# Editing a nanobody against the signal peptidase TraF

The target is the conjugative transfer signal peptidase TraF from Succinivibrio.

Target sequence: MKTLLLTLLFLFLSATSYYLDIWFNITPSIPQGIYRLSKNENEIKNDSIILFCLNNKYAEIAKARKYISPGKCRKGLSPIGKHVIASYPDKVKINNNGIYINGKLVENTRPLPQDKEGRNLIHSELYKTLKQDEYIVASSKEDSFDSRYYGIIERKDIEGKLKEILVF

Starting nanobody, numbered sequentially along the chain: QVQLVESGGGLVQPGGRLRLSCAASGFTLPPVFVQWYRQSPGTERELVAAIYSDGSLIDYGDSVKGRFTISRDNAKTTVYLEMNSLKPEDTATYYCSAIASGTEYWGRGTQVTVSS

The two are predicted to dock like this:
């Protein structure tokens, strides 16, 4: 009786979470908590938290080196949640020193030269004004795996915005 | 099977030049990312050069910039390292590494010795 009730409750909670597009985040890149995925595409701007798939050529490096867990994305990786720090029409420069937005260096975005295994981390080299479908993601953590390495995130790879329900 | 084979190492005098080759075989799809590393006894392995399969984004270690050039052939089966103005500090075993289909492969290495 109790085991059956717990199983039914688990299935109900799982189905409800799936139906409501609820997403759990336990990574350090955004505040840990419960988020709702909003697929309303008209308002991705700076400081938005987005859920996206890494589908560019850096995905093969991330996969081989296990920087991102296996998951449902086209390249076989899990979706990633990160803050947008630049969007159209921001002018972005990325180099050895980090990420510059409109001429100002963003704190703690210097790319690391190597991972924990001593393998090189190729950083992005970029200098352009972003298009309407282009975004830069980063966090203030020195070891964040973000646009300082893999560059521009395109709108077609964004699943949606993450909206806070409960932050721990 | 899948192999990376380095060649072109040897003994050379200071100021000399060498060309290393990394030949890839047995891959279902060409490697997307190829790198050269080197290691001397008693030191940590260091990046020498890296290249994407499409020829975009070339990266060099600080100690070799301006002296070494990474390139690849049109068939994308061989990656080259042109080493000019060689110094005794360049003495090391040089390793090729490649990423293909979500897996990273390593060659056995080729020795480069720069000595009078």
């Amino acid at each position: 009786m109790k085991t059956l009730l717990l199983t039914l409750l688990f299935l109900f909670l799982s189905a409800t979470s799936y139906y409501l597009d609820i997403w759990f985040n336990i990574t350090p890149s955004i505040p840990q908590g419960i988020y709702r995925l909003s697929k309303n595409e008209n308002e991705i701007k700076n400081d938005s938290i987005i859920l996206f798939c890494l589908n560019n050529k850096y995905a093969e490096i991330a996969k081989a080196r296990k920087y991102i867990s296996p998951g449902k994305c086209r390249k076989g990786l899990s979706p990633i949640g990160k803050h947008v720090i630049a969007s159209y029409p921001d002018k972005v420069k990325i180099n050895n020193n980090g990420i510059y937005i409109n001429g100002k260096l963003v704190e703690n975005t210097r790319p690391l030269p190597q991972d924990k295994e001593g393998r090189n981390l190729i950083h992005s080299e970029l200098y352009k004004t972003l298009k309407q479908d282009e975004y830069i993601v980063a966090s203030s953590k020195e070891d964040s795996f973000d646009s300082r390495y893999y560059g521009i995130i395109e709108r077609k790879d964004i699943e949606g915005k993450l909206k806070e329900i409960l932050v721990f | 099977q899948v192999q990376l084979v380095e060649s072109g190492g040897g003994l050379v005098q200071p100021g000399g030049r060498l060309r290393l080759s990394c030949a890839a075989s047995g891959f279902t799809l060409p490697p997307v990312f190829v790198q050269w590393y080197r290691q001397s006894p008693g030191t940590e392995r260091e990046l020498v050069a890296a290249i994407y399969s499409d020829g975009s984004l070339i990266d060099y270690g600080d100690s070799v910039k301006g002296r070494f050039t990474i390139s690849r052939d049109n068939a994308k089966t061989t990656v080259y390292l042109e080493m000019n103005s060689l110094k005794p500090e360049d003495t090391a075993t040089y390793y090729c590494s490649a990423i293909a289909s979500g897996t990273e492969y390593w060659g056995r290495g080729t020795q480069v010795t720069v000595s009078s």

All structures and binding effects described here are computed predictions, not experimental measurements.

## Step 1: V32Y/F33M/G102Y

The triple edit V32Y/F33M/G102Y reduces predicted binding, so the starting design remains the template for the next step. In CDR1, V32 lies against target E60 and F33 against target I61 and I122, while the backbone of G102 in CDR3 hydrogen-bonds to E60. The variant has no reliable pose. Two new tyrosines may crowd the target helix around E60, and methionine gives up a flat packing surface, but these effects cannot be separated.

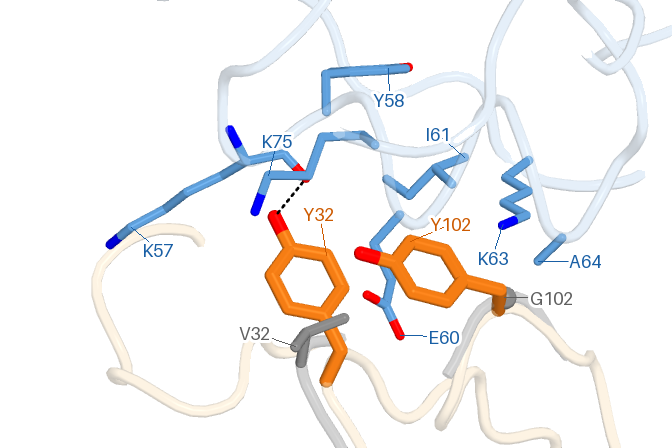
Binder edits G102Y and V32Y near target E60, I61, K63 and A64, with old side chains in gray, new ones in orange and target residues in blue. Only one of the repeated predictions is pictured each time, with dashes for its possible hydrogen bonds; the text follows the consensus of the predictions, so the two can differ.

## Step 2: I99D

I99D is predicted to destabilize the complex severely and is dropped. In the template, I99 of CDR3 rests on the target helix at E60, I61 and A64. The variant cannot be placed with confidence, but a likely explanation is that aspartate removes a hydrophobic contact and puts a negative charge beside the carboxylate of E60.

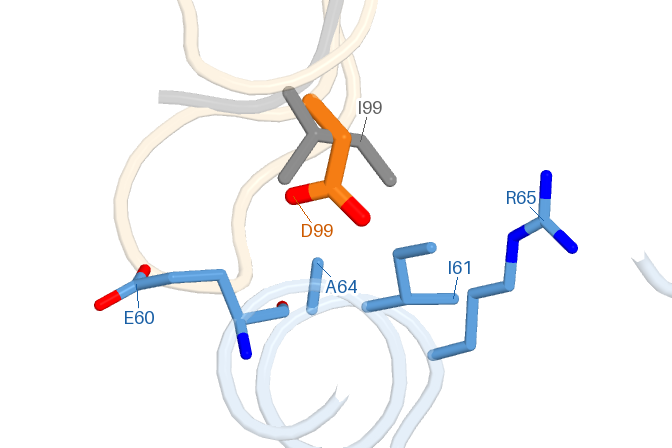
Binder edit I99D, laid onto the template's pose, with target E60, I61, A64 and R65.

## Step 3: Y52F

With Y52F, predicted affinity rises, and the variant becomes the template. The CDR2 tyrosine contacts target K57 and I61; phenylalanine keeps both and also reaches target Y58. The hydroxyl has no evident partner on the target, so removing it plausibly lets the ring settle against the helix without the cost of stripping water from a polar group.

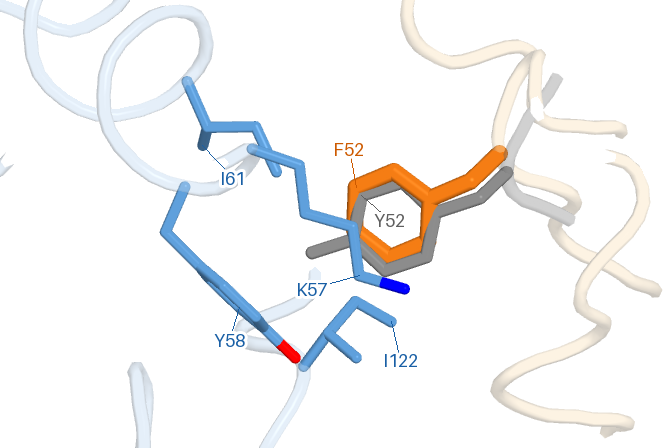
Binder edit Y52F with target K57, Y58, I61 and I122.

## Step 4: F33Y/I58T/A100S

F33Y/I58T/A100S makes the modelled interaction much stronger, and all three edits pass into the template. Y33 retains the phenylalanine's contacts with target I61 and I122, adds packing against L121, and forms hydrogen bonds to N120 and the backbone of I122. Binder F52 now reaches I122 as well.

T58 in CDR2 and S100 in CDR3 only graze target I122 and E60, respectively, where their predecessors make no consistent contact. The contacts point toward Y33 as the main contributor, although this step alone cannot establish that.

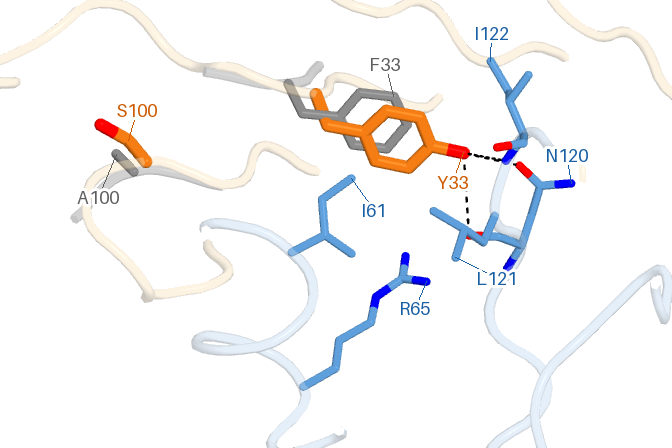
Binder edits F33Y and A100S with target I61, R65, N120, L121 and I122.

## Step 5: T103K

T103K leaves predicted binding essentially unchanged and is not kept. Threonine and lysine both just brush target A64. This CDR3 side chain probably faces mostly solvent, where extra length and a positive charge matter little.

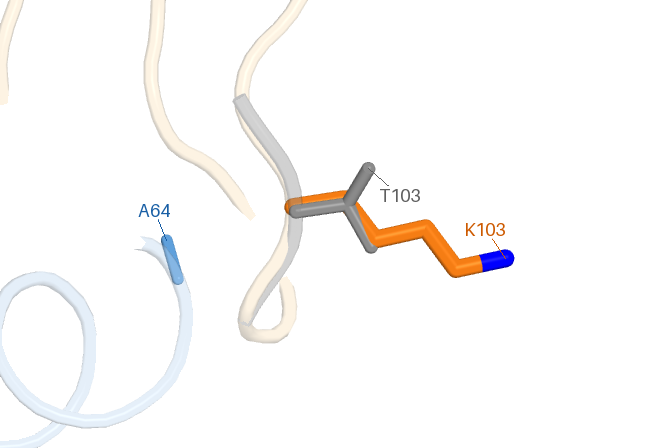
Binder edit T103K beside target A64.

## Step 6: Y33I

On making Y33I, predicted affinity falls steeply, and the template keeps its tyrosine. Y33 spans the target's helix, at I61, and its loop, at N120 to I122. No dependable pose emerges for isoleucine. It is hydrophobic, but being shorter, branched and without a hydroxyl, it presumably matches neither the ring's reach nor its hydrogen bonds.

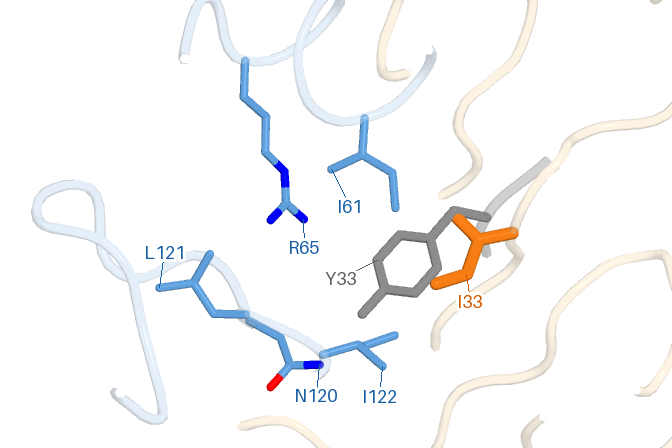
Binder edit Y33I with target I61, R65 and N120 to I122.

## Step 7: A50G/L57V/D59S

The CDR2 combination A50G/L57V/D59S greatly reduces predicted binding and is discarded. All three original side chains press against target I122, and L57 also meets target E125. G50 and V57 lose regular contact with the target, and S59 merely skims N120.

Binder T58 picks up packing against I122, but Y33 loses target L121 and its hydrogen bond to the I122 backbone, and F52 loses target Y58. Shrinking the three residues together appears to open the pocket around I122 and loosen the neighbouring aromatics, though the share of each edit is unknown.

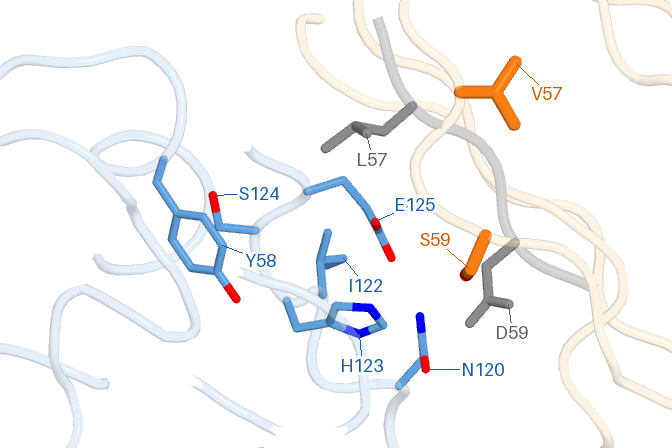
Binder edits L57V and D59S with target Y58, N120 and I122 to E125.

## Step 8: Y33F

The reversion Y33F makes the modelled interaction much weaker, so Y33 stays. Phenylalanine still sits on target I61 and I122, but the L121 contact and the hydrogen bonds from this position disappear. Binder A50 also comes away from I122, and a new hydrogen bond from framework Y37 to target N120 evidently does not compensate.

Because T58 and S100 remain in place, this comparison isolates the hydroxyl and supports F33Y as a major source of the gain in step 4. It also mirrors step 3: a tyrosine hydroxyl seems to pay its way at this interface when the target offers it partners.

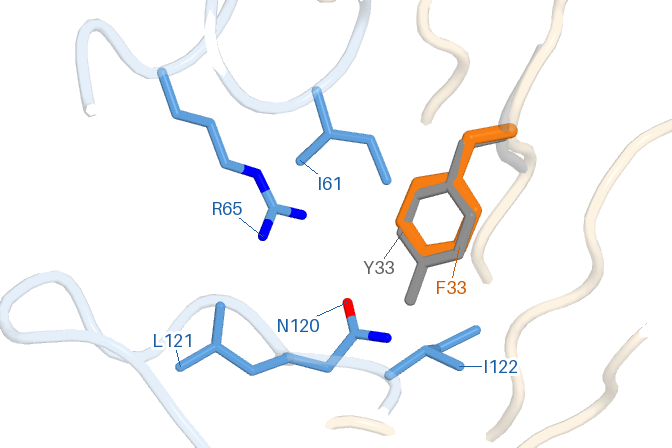
Binder edit Y33F with target I61, R65 and N120 to I122.

## Step 9: Y33K/D54E/T58L

Y33K/D54E/T58L is predicted to destabilize the complex strongly, and the template stands. Besides replacing the tyrosine that holds the target loop, it lengthens D54, which forms a salt bridge with target K57, and enlarges T58 at the edge of target I122. Without a trustworthy pose, the new contacts cannot be read. The earlier edits at position 33 make the lysine the leading suspect.

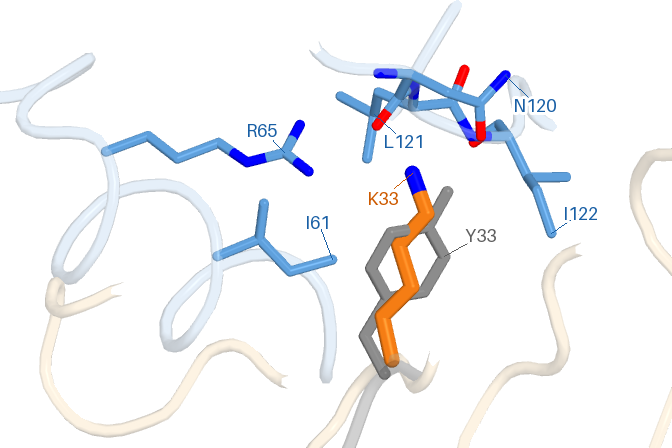
Binder edit Y33K, from the variant laid onto the template's pose, with target I61, R65 and N120 to I122.

## Step 10: Y33K

With Y33K alone, predicted binding is sharply reduced, and the edit is rejected. The pose is again uncertain. Lysine is therefore enough to cause a large loss, although this does not show that D54E and T58L are harmless. A flexible, charged chain is probably a poor substitute for a ring lodged among target I61, L121 and I122.

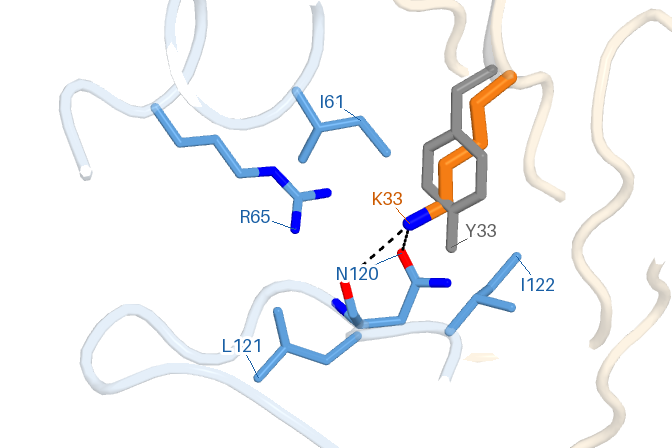
The single binder edit Y33K with target I61, R65 and N120 to I122.

## Step 11: L29S

After L29S, predicted affinity is about the same, and the template retains leucine. Neither residue at this CDR1 position makes a persistent contact with the target, which fits the indifference to a considerable change in size and polarity.

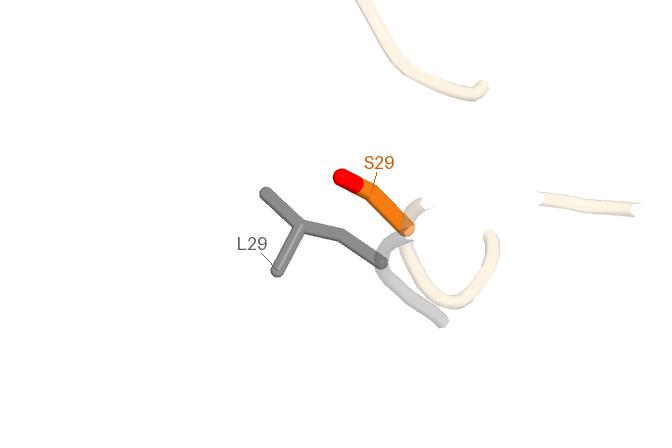
Binder edit L29S, with no target residue near enough to be drawn.

## Step 12: I99E/S101Y/E104N

I99E/S101Y/E104N weakens the modelled interaction drastically and is not carried forward. In the template's CDR3, I99 covers target E60, I61 and A64, S101 lightly touches E60, and E104 pairs with target R65. The variant finds no well-defined binding mode. Glutamate at 99 may repeat the problem of aspartate in step 2, and neutral asparagine at 104 cannot form a salt bridge, but the loss cannot be assigned to any one edit.

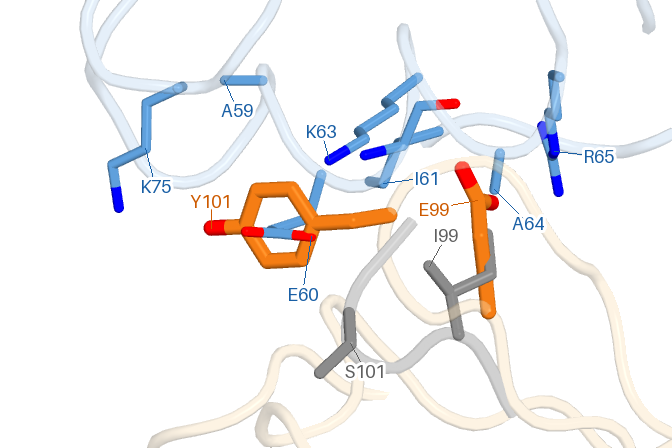
Binder edits I99E and S101Y, laid onto the template's pose, near target E60, I61, K63, A64 and R65.

## Step 13: Y33N/S56P/D59E

With Y33N/S56P/D59E, predicted affinity falls a long way, leaving the template as it is. Each edit alters a contact: Y33 holds the target loop, S56 hydrogen-bonds to target K57, and D59 lies against target I122. The variant's placement is too uncertain to interpret. Asparagine is likely too short to stand in for tyrosine, and proline removes a hydroxyl while constraining the CDR2 backbone; either could contribute, as could the longer acid at 59.

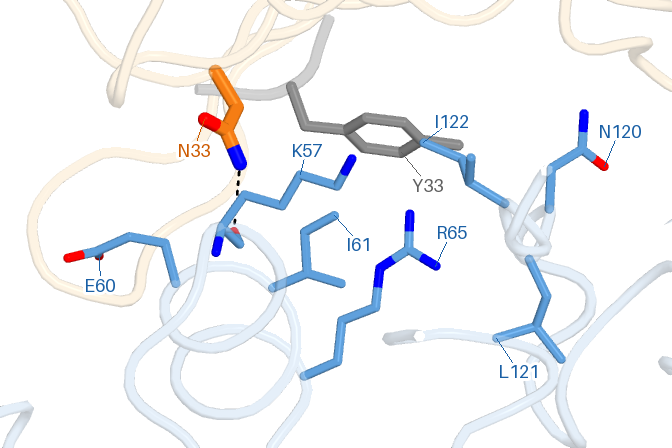
Binder edit Y33N with target K57, E60, I61, R65 and N120 to I122.

## Step 14: S53T

S53T improves predicted binding and joins the template. Neither serine nor threonine at this CDR2 position is in steady contact with the target. Elsewhere, framework R45 regains a hydrogen bond to the backbone of target E117 that is also present in the starting design. Threonine's branched side chain might steady the loop next to binder F52, but the local contacts do not explain the gain.

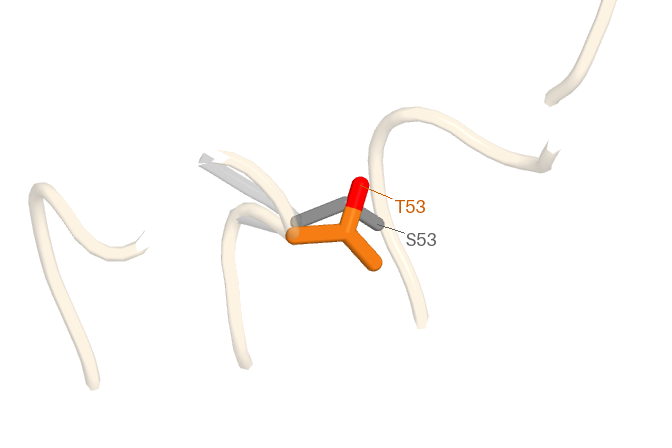
Binder edit S53T, with no target residue close enough to appear.

## Step 15: E104L

E104L is predicted to destabilize the complex greatly, so glutamate is retained. E104 forms salt bridges with target R65 in the helix and R119 in the loop, whereas leucine makes only glancing contact with target A64.

Binder Y33 also loses its L121 contact and its bond to the I122 backbone, and Y37 loses its bond to the backbone of target N120, although D54 gains packing against target K57. The charge pairing may thus help seat the whole target loop against the nanobody.

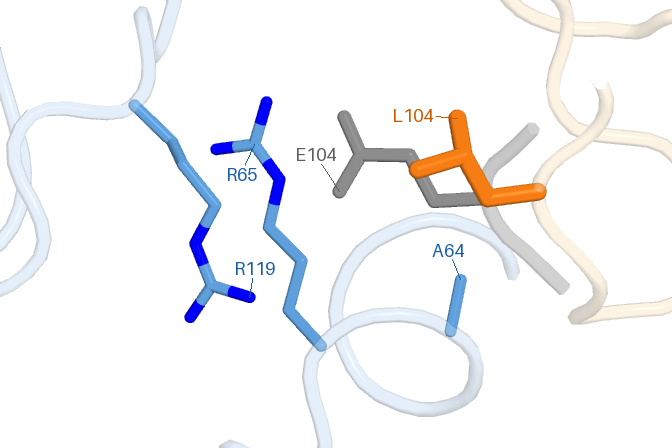
Binder edit E104L with target A64, R65 and R119.

## Step 16: G102L

With G102L the modelled interaction gets weaker, and the edit is left out. The glycine backbone hydrogen-bonds to target E60 and to the backbone of target A64. Leucine trades these bonds for a contact with target K63, and binder I99 loses its packing against E60. A bulky side chain here probably keeps the CDR3 main chain from approaching the helix closely.

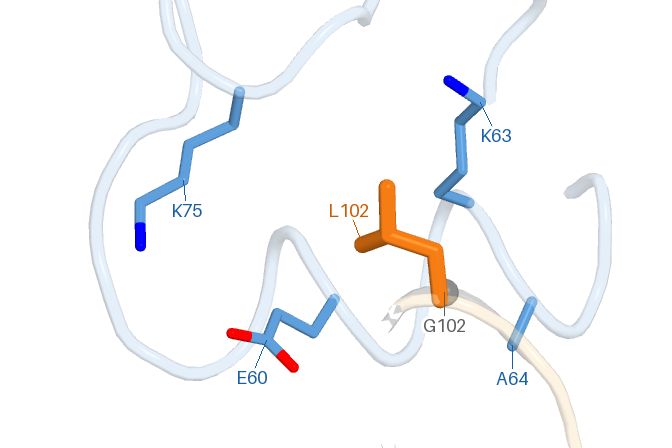
Binder edit G102L with target E60, K63, A64 and K75.

## The final design and what the target favors

The best design is the template from step 14, carrying F33Y/Y52F/S53T/I58T/A100S. Its predicted binding is greatly improved over the start, and its interface is modelled with confidence.

Final sequence: QVQLVESGGGLVQPGGRLRLSCAASGFTLPPVYVQWYRQSPGTERELVAAIFTDGSLTDYGDSVKGRFTISRDNAKTTVYLEMNSLKPEDTATYYCSAISSGTEYWGRGTQVTVSS

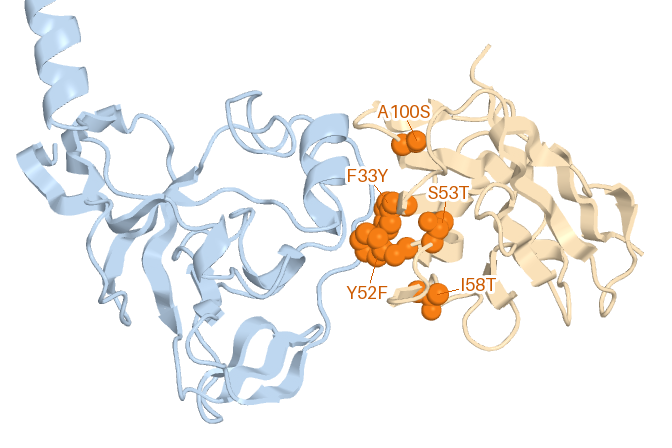
The whole final complex, with the target in pale blue, the binder in pale orange and side chains that differ from the start as orange spheres.

The predictions favor a binder that holds both the target's helical stretch from K57 to R65 and its loop from E117 to E125. Binder position 33 links the two and prefers tyrosine, with a ring for I61, L121 and I122 and a hydroxyl for the loop's polar groups. At 52, facing the helix, phenylalanine is preferred to tyrosine. Binder A50, L57 and D59 together supply the bulk around target I122, and threonine is favored over serine at 53 for reasons that remain unclear.

In CDR3, the predictions favor hydrophobic isoleucine at 99, glycine at 102 for backbone hydrogen bonding, and an acidic side chain at 104 for target R65 and R119. Binder Q35, Y37, R45 and L47 also contact the loop but are untested, while positions 29 and 103 tolerate the one edit tried at each. The changes to avoid, by these predictions, are replacing Y33, trimming the residues around target I122 together, placing an acid at 99, adding bulk at 102 and exchanging the charge at 104 for a hydrophobic group.